# Nanobody mutations against an Aureimonas lysozyme inhibitor domain

The target is a C-type lysozyme inhibitor domain-containing protein from Aureimonas: MYRLFAAAILLAPVAASAAPVELDLPGQVQRTSVAYSCSDGVDRTADYINVGENSLAVVDIDGAPIVFVNVMSGSGARYAARQYVWWSKGDSVTLSDEMKTDDAPVTCTQKKA

The starting binder is a nanobody (VHH): QVQLVESVGGLVQPGDSLRLSCAASGPDSDTYAIAWFRQVPGKEREFVSHINWFGFTNYADSVEGRFTISRDSAKRTVYLQMNTLAPEDTAAYYCAAQDGGPKLNRNKAYYASWGQGTLVTVSS

Here is the predicted structure of the unmutated complex.
């Protein structure tokens, strides 16, 4: 008398680990983190990265770090990612959603240590 | 509306050092990016160095390693330390300001405010 056992294999999702991305850009890397207090009550940190002619800002949007790229502006530094614009002038920033033009931008001011 | 005042330049010999300063005044003057440009007679103003209010710096190739730009935010003053001066460094030096975010442009067209300039002469 033979007993056959069927084993069910449950496949669990494998969590992907984050890996760094390396960019081979000409110039010296300069990086700083700046903390902001914003009008929506959310404190934000922006990581500004300059490498020669390249300029990036990394800002948490809804708990995820998003890379913004510097784009053309008449004044200050305008950074864009998806529908978002992070626009820095001195110690002030506006964060706007260009798909929600009825909403007022979030205004942020640098926290001074 | 930012106003800029350069220090007095000078006459020096090859190999000497000189430090220029640029004092900024006016509303929000401590948040502007400051650059140095220089002009040899008969030529256009050329970029020398800049520093933003976060301390990011950049240098023209011709001065990198010899010149150092720095900032004293409390004094609203930017310094250009010029070492190992050569006759080719003889020029009128201008400080200029742009309403800066973290990115800086080298193009003089982005600079809205300018100092009157100061002469640096390196004898040949």

The site spans target strands carrying T32, V34, Y48, N50 and Y79, and loops around E53, G76 and G90. The nanobody meets it mainly through CDR2 and CDR3. Numbering is sequential along each chain, not by an antibody scheme.

All structures and effects here come from computation, with no experiment behind them. Each round makes one mutation in the working design, the best so far, and is judged against it.

## CDR1 and CDR2

Round 1 makes T31R in CDR1, and predicted binding is weaker. The threonine rests against target G90, while the arginine variant cannot be placed reliably. A long side chain may fit poorly so close to the target's backbone.

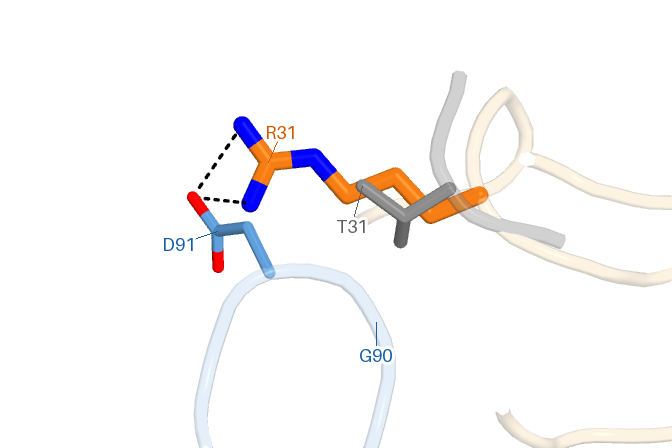
T31R beside target G90 and D91, with the old side chain in gray, the new one in orange and target residues in blue. Each close-up shows one of several predicted models, with close polar atoms joined by dashes; the description keeps to bonds found in a majority of the models.

In round 2, F56Y in CDR2 underperforms in silico. The phenylalanine lies against target Q30, R31, T32, Y48 and N50. Tyrosine's position is uncertain, but its added hydroxyl could crowd these neighbors.

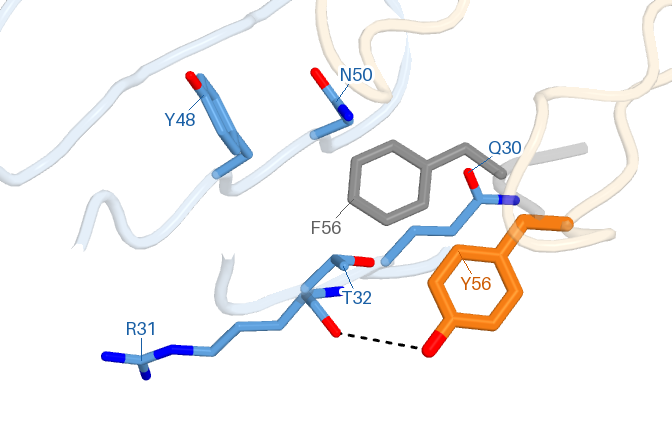
F56Y with target Q30, R31, T32, Y48 and N50.

F56I, in round 3, gives a poorer predicted binder. No dependable pose emerges, though a branched side chain may be an awkward substitute for a flat ring.

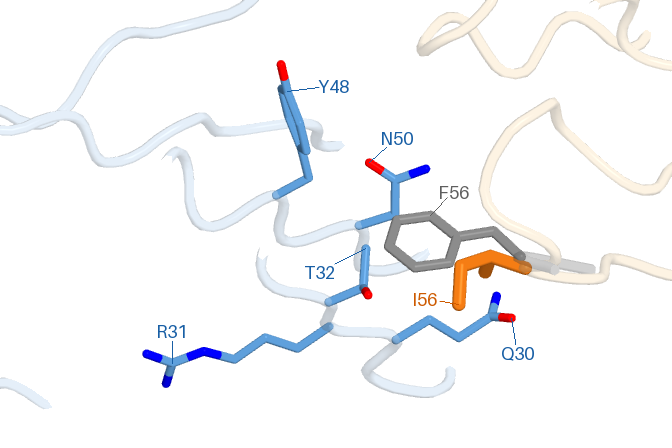
F56I laid onto the earlier pose, with target Q30, R31, T32, Y48 and N50.

Round 4 tries F56R, which is computed to be unfavorable. The modelled arrangement is again doubtful. Arginine is long, flexible and charged, and may be hard to accommodate where the ring sits.

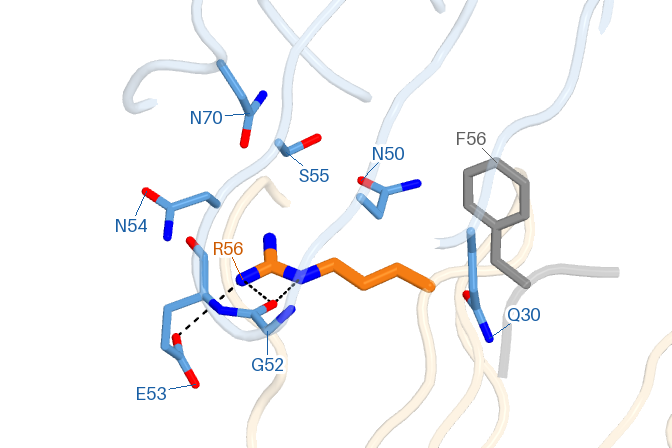
F56R with target Q30, N50, G52, E53, S55 and N70.

With F56L in round 5, computed binding goes down, and the pose is unresolved. Leucine keeps the hydrophobic character, so that alone seems insufficient here. The working design still has F56.

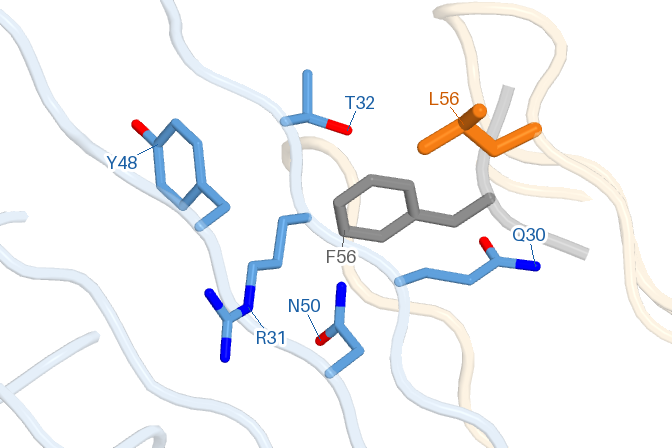
F56L with target Q30, R31, T32, Y48 and N50.

## CDR3 and CDR1

Round 6 introduces K103Y in CDR3, leaving predicted binding about level. The lysine hydrogen-bonds to the backbone of target E53 and lies against target S55 and N70. The variant's pose is too uncertain to show what replaces those contacts, and lysine stays.

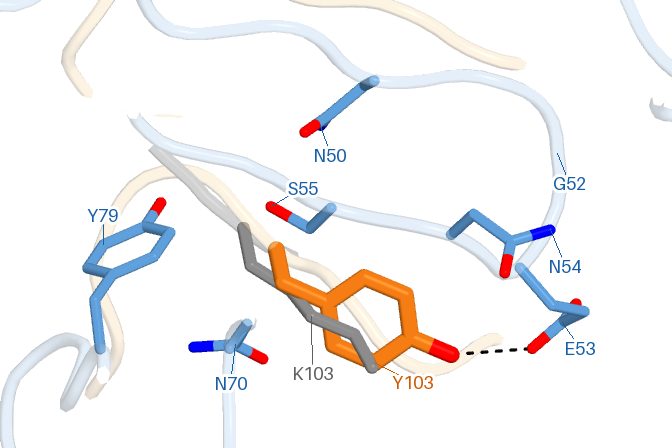
K103Y with target N50, G52, E53, S55, N70 and Y79.

G101I underperforms in silico in round 7. The glycine only grazes target G76, A77 and S88, and the variant has no trustworthy placement. Isoleucine may need more room, or restrict a bend that glycine allows.

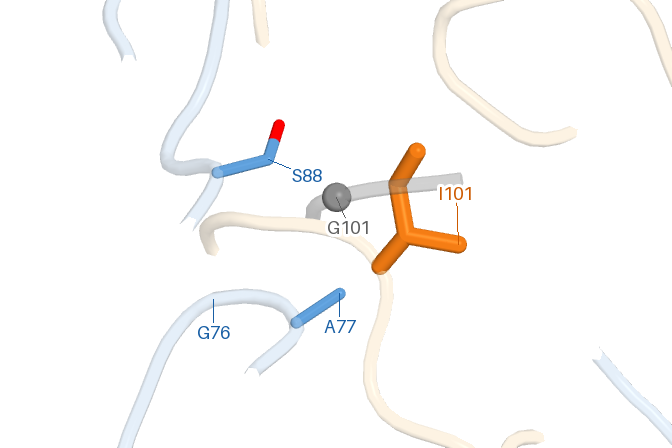
G101I laid onto the earlier pose, with target G76, A77 and S88.

In round 8, T31D is computed to be roughly neutral and is not kept. Whether aspartate preserves the contact with target G90 is unclear, as its pose is unreliable. Together with T31R, this tentatively suggests that short side chains fit more easily here.

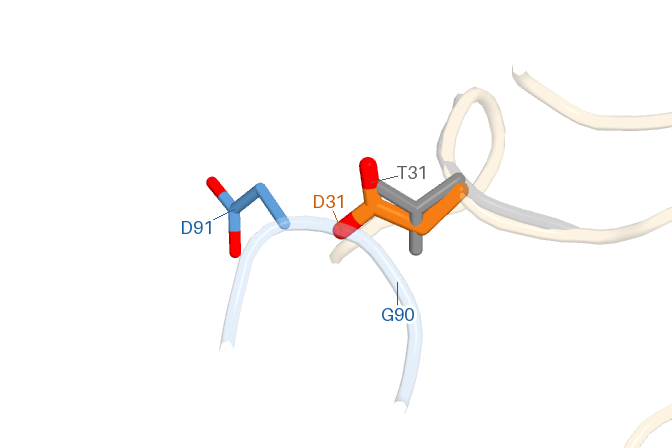
T31D laid onto the earlier pose, with target G90 and D91.

## Around target Y48 and N50

Round 9 makes F56H, and predicted binding is stronger. Histidine still lies against target Q30 and R31, no longer packs against Y48, and now hydrogen-bonds to target T32 and N50. A compact, flat ring with polar nitrogens seems to suit these neighbors, a combination none of the other residues tried here offers.

Elsewhere, binder N58 gains a backbone partner in target G52, and binder K103 reaches target A77 and the G76 backbone. Binder W53 loses target D91, and binder P102 loses target Y79. H56 enters the working design.

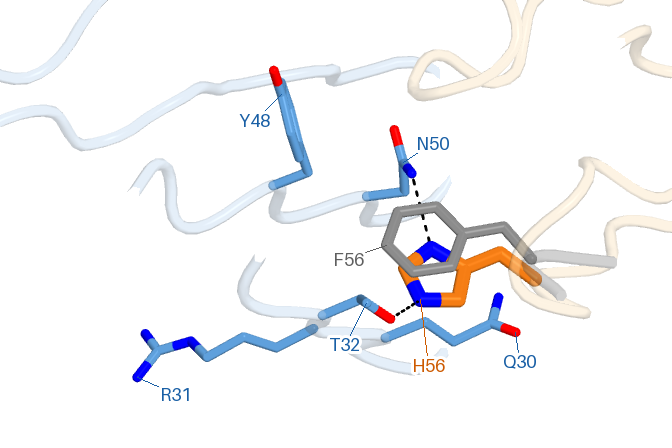
F56H with target Q30, R31, T32, Y48 and N50.

F54Y, the CDR2 mutation of round 10, yields a poorer predicted binder. Phenylalanine sits against target T32, V34 and Y48. Tyrosine keeps the first two and hydrogen-bonds to target Q110, but loses Y48. The new bond apparently does not make up for the lost packing.

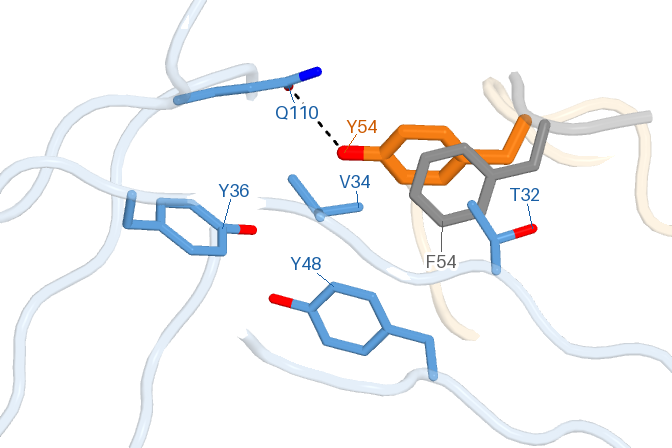
F54Y with target T32, V34, Y36, Y48 and Q110.

In round 11, P102A in CDR3 is computed to be unfavorable. Alanine retains the backbone hydrogen bond to target N50 but gives up proline's contacts with target Y48 and S88. The binder shifts, gaining contacts through W53 and H56 while losing hydrogen bonds to the target's G52 and G76 backbone. Proline probably both fills space and braces the loop.

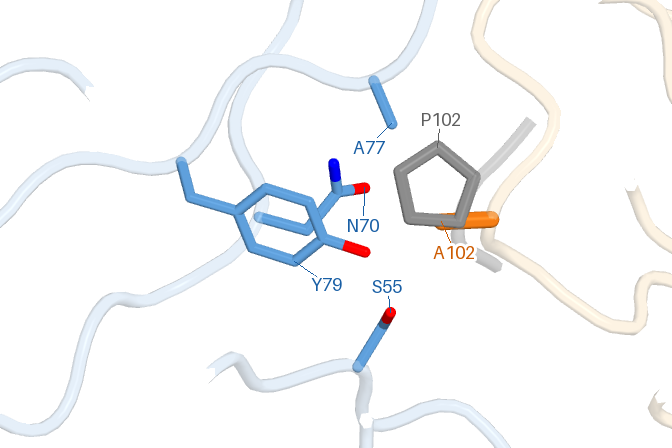
P102A with the old binder laid onto the new pose, beside target S55, N70, A77 and Y79.

Round 12 brings N58L in CDR2, and computed binding goes up sharply. Asparagine's hydrogen bond to the backbone of target G52 gives way to leucine resting on target G52 and E53. Covering this loop may be worth more than a polar bond that competes with water.

Binder D99 also switches to a backbone-to-backbone bond with target G76 and leaves S75, while binder L104 loses its backbone bond to target N50. L58 is carried forward.

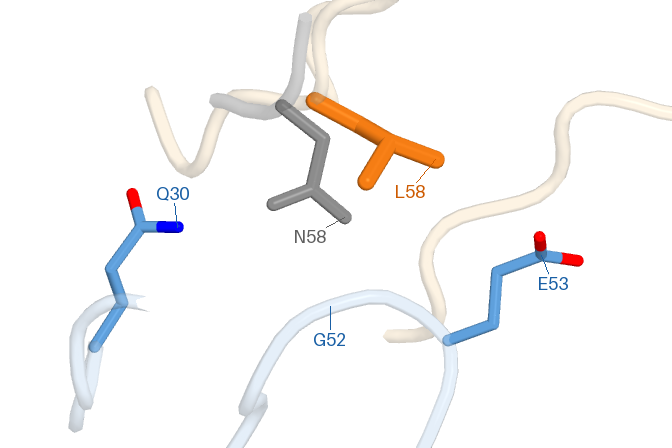
N58L with target Q30, G52 and E53.

## Along CDR3

With L104S in round 13, predicted binding is much weaker. Leucine lies against target N50, whereas serine merely brushes target E53, and the backbone bond between binder D99 and target G76 disappears. Leucine's bulk likely helps seat the loop.

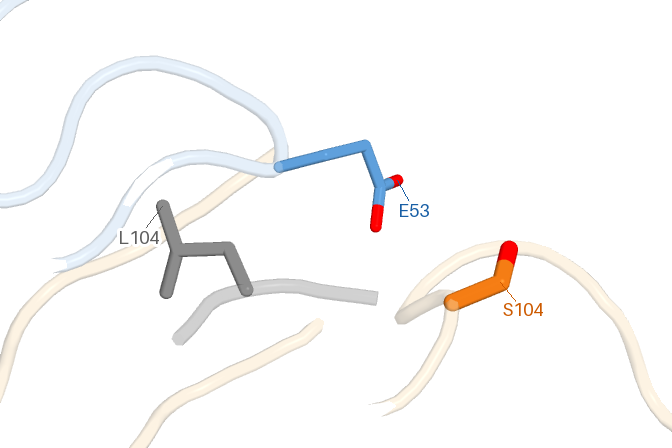
L104S with the old binder laid onto the new pose, beside target E53.

D99S underperforms in silico in round 14. The backbone bond to target G76 is lost, and serine makes only slight contact with target G74. The binder moves: its F54 trades packing on target T32 and V34 for A77 and a backbone bond to T32, and its H56 leaves target R31. Aspartate may help hold CDR3 in shape, although the broken bond does not involve its side chain.

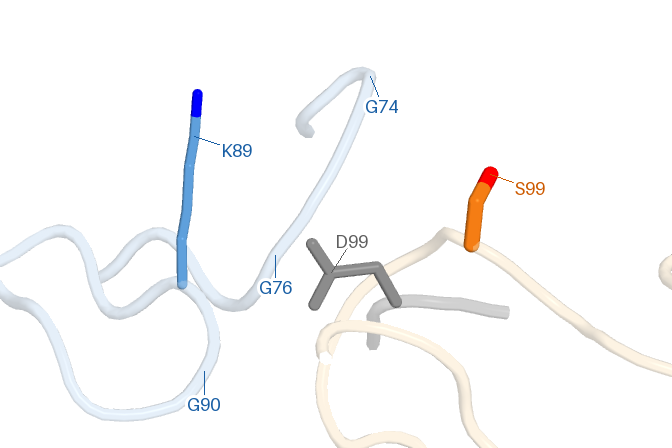
D99S with target G74, G76, K89 and G90.

Round 15 tests Y110F, and computed binding is essentially unchanged. Tyrosine skims target M72 and S73, and phenylalanine only S73. The hydroxyl seems to matter little at this edge, and the working design keeps tyrosine.

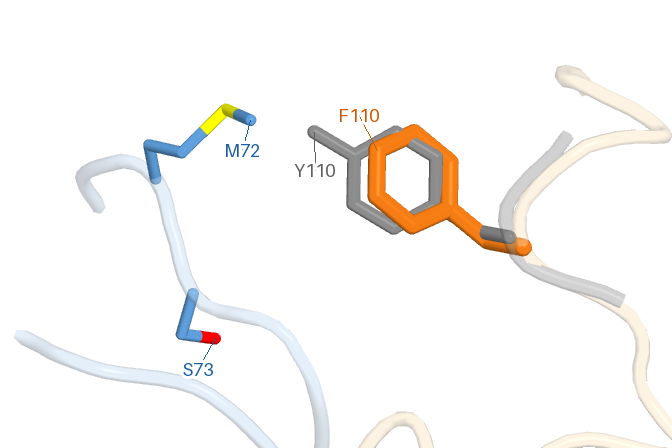
Y110F with target M72 and S73.

G100P, in round 16, makes a far poorer predicted binder. Glycine lies lightly against target G76 and A77, and the variant cannot be positioned with confidence. Proline removes a backbone NH and limits rotation, which could distort this stretch of the loop.

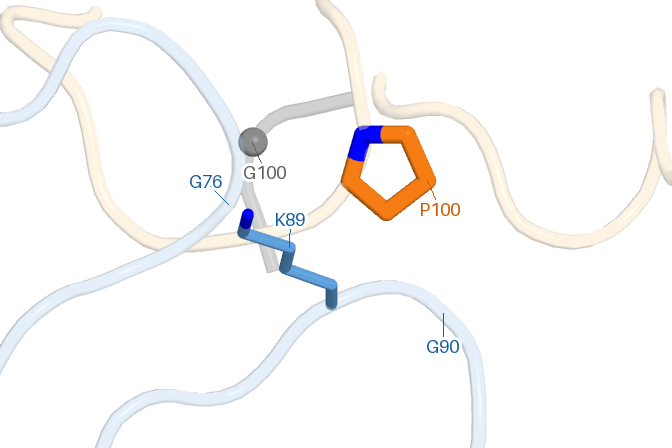
G100P laid onto the earlier pose, with target G76, K89 and G90.

## Against target T32, V34 and Y48

In round 17, F54D is computed to be strongly unfavorable. No credible pose replaces the ring's contacts with target T32, V34 and Y48. Burying a carboxylate against this largely nonpolar patch would probably be costly.

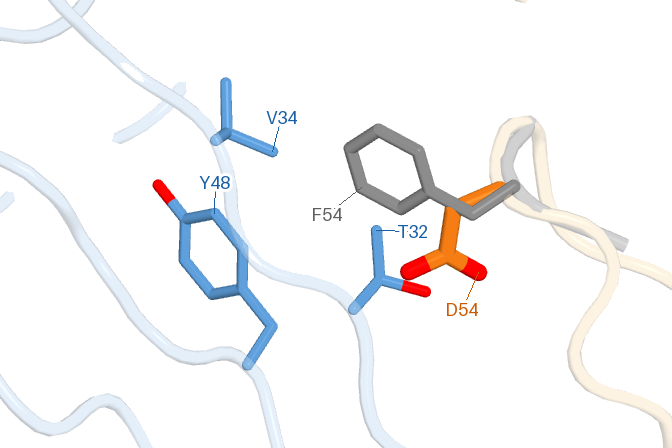
F54D laid onto the earlier pose, with target T32, V34 and Y48.

F54L outperforms in silico in round 18 and is kept. Leucine holds target T32 and Y48 but releases V34, which binder W53 now covers, and binder P102 regains target Y79. Given the tyrosine and aspartate results, a smaller, fully nonpolar side chain seems to let neighboring residues settle more closely.

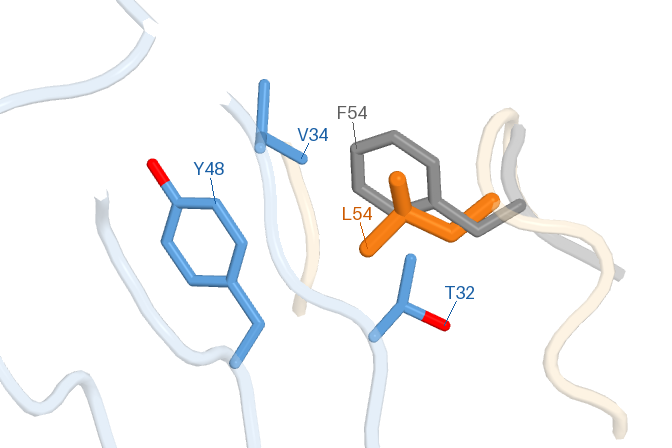
F54L with target T32, V34 and Y48.

## What the target wants

The best design overall combines F56H, N58L and F54L. It has a confidently modelled interface and is a far better predicted binder than the start.

Its sequence is: QVQLVESVGGLVQPGDSLRLSCAASGPDSDTYAIAWFRQVPGKEREFVSHINWLGHTLYADSVEGRFTISRDSAKRTVYLQMNTLAPEDTAAYYCAAQDGGPKLNRNKAYYASWGQGTLVTVSS

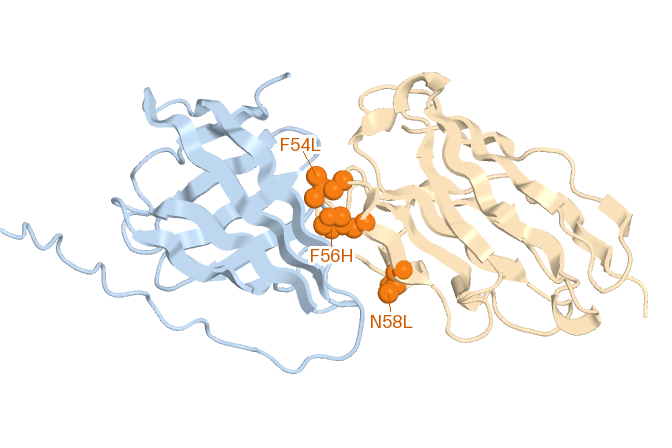
The final complex, with the target in pale blue, the binder in pale orange and the side chains that differ from the start as orange spheres.

In CDR2, the predictions favor a medium-sized hydrophobic residue at 54 against target T32 and Y48, histidine at 56 to hydrogen-bond with target T32 and N50, and leucine at 58 over target G52 and E53. Binder W53 covers target V34 and Q110, and binder T57 makes a backbone bond to target Q30, though neither was varied.

In CDR3, they favor keeping D99 by the target's G76 and G90 backbone, glycines at 100 and 101, P102 against target Y48, Y79 and S88, and L104 on target N50. Binder R106, also untested, forms a salt bridge with target E53. Binder positions 31, 103 and 110 each accept one substitution with little computed change, although the poses for the first two are uncertain.

The predictions argue against aspartate or tyrosine at binder position 54, aliphatic or larger residues at 56, arginine at 31, proline or bulk in the glycine pair, and smaller side chains at 99, 102 or 104.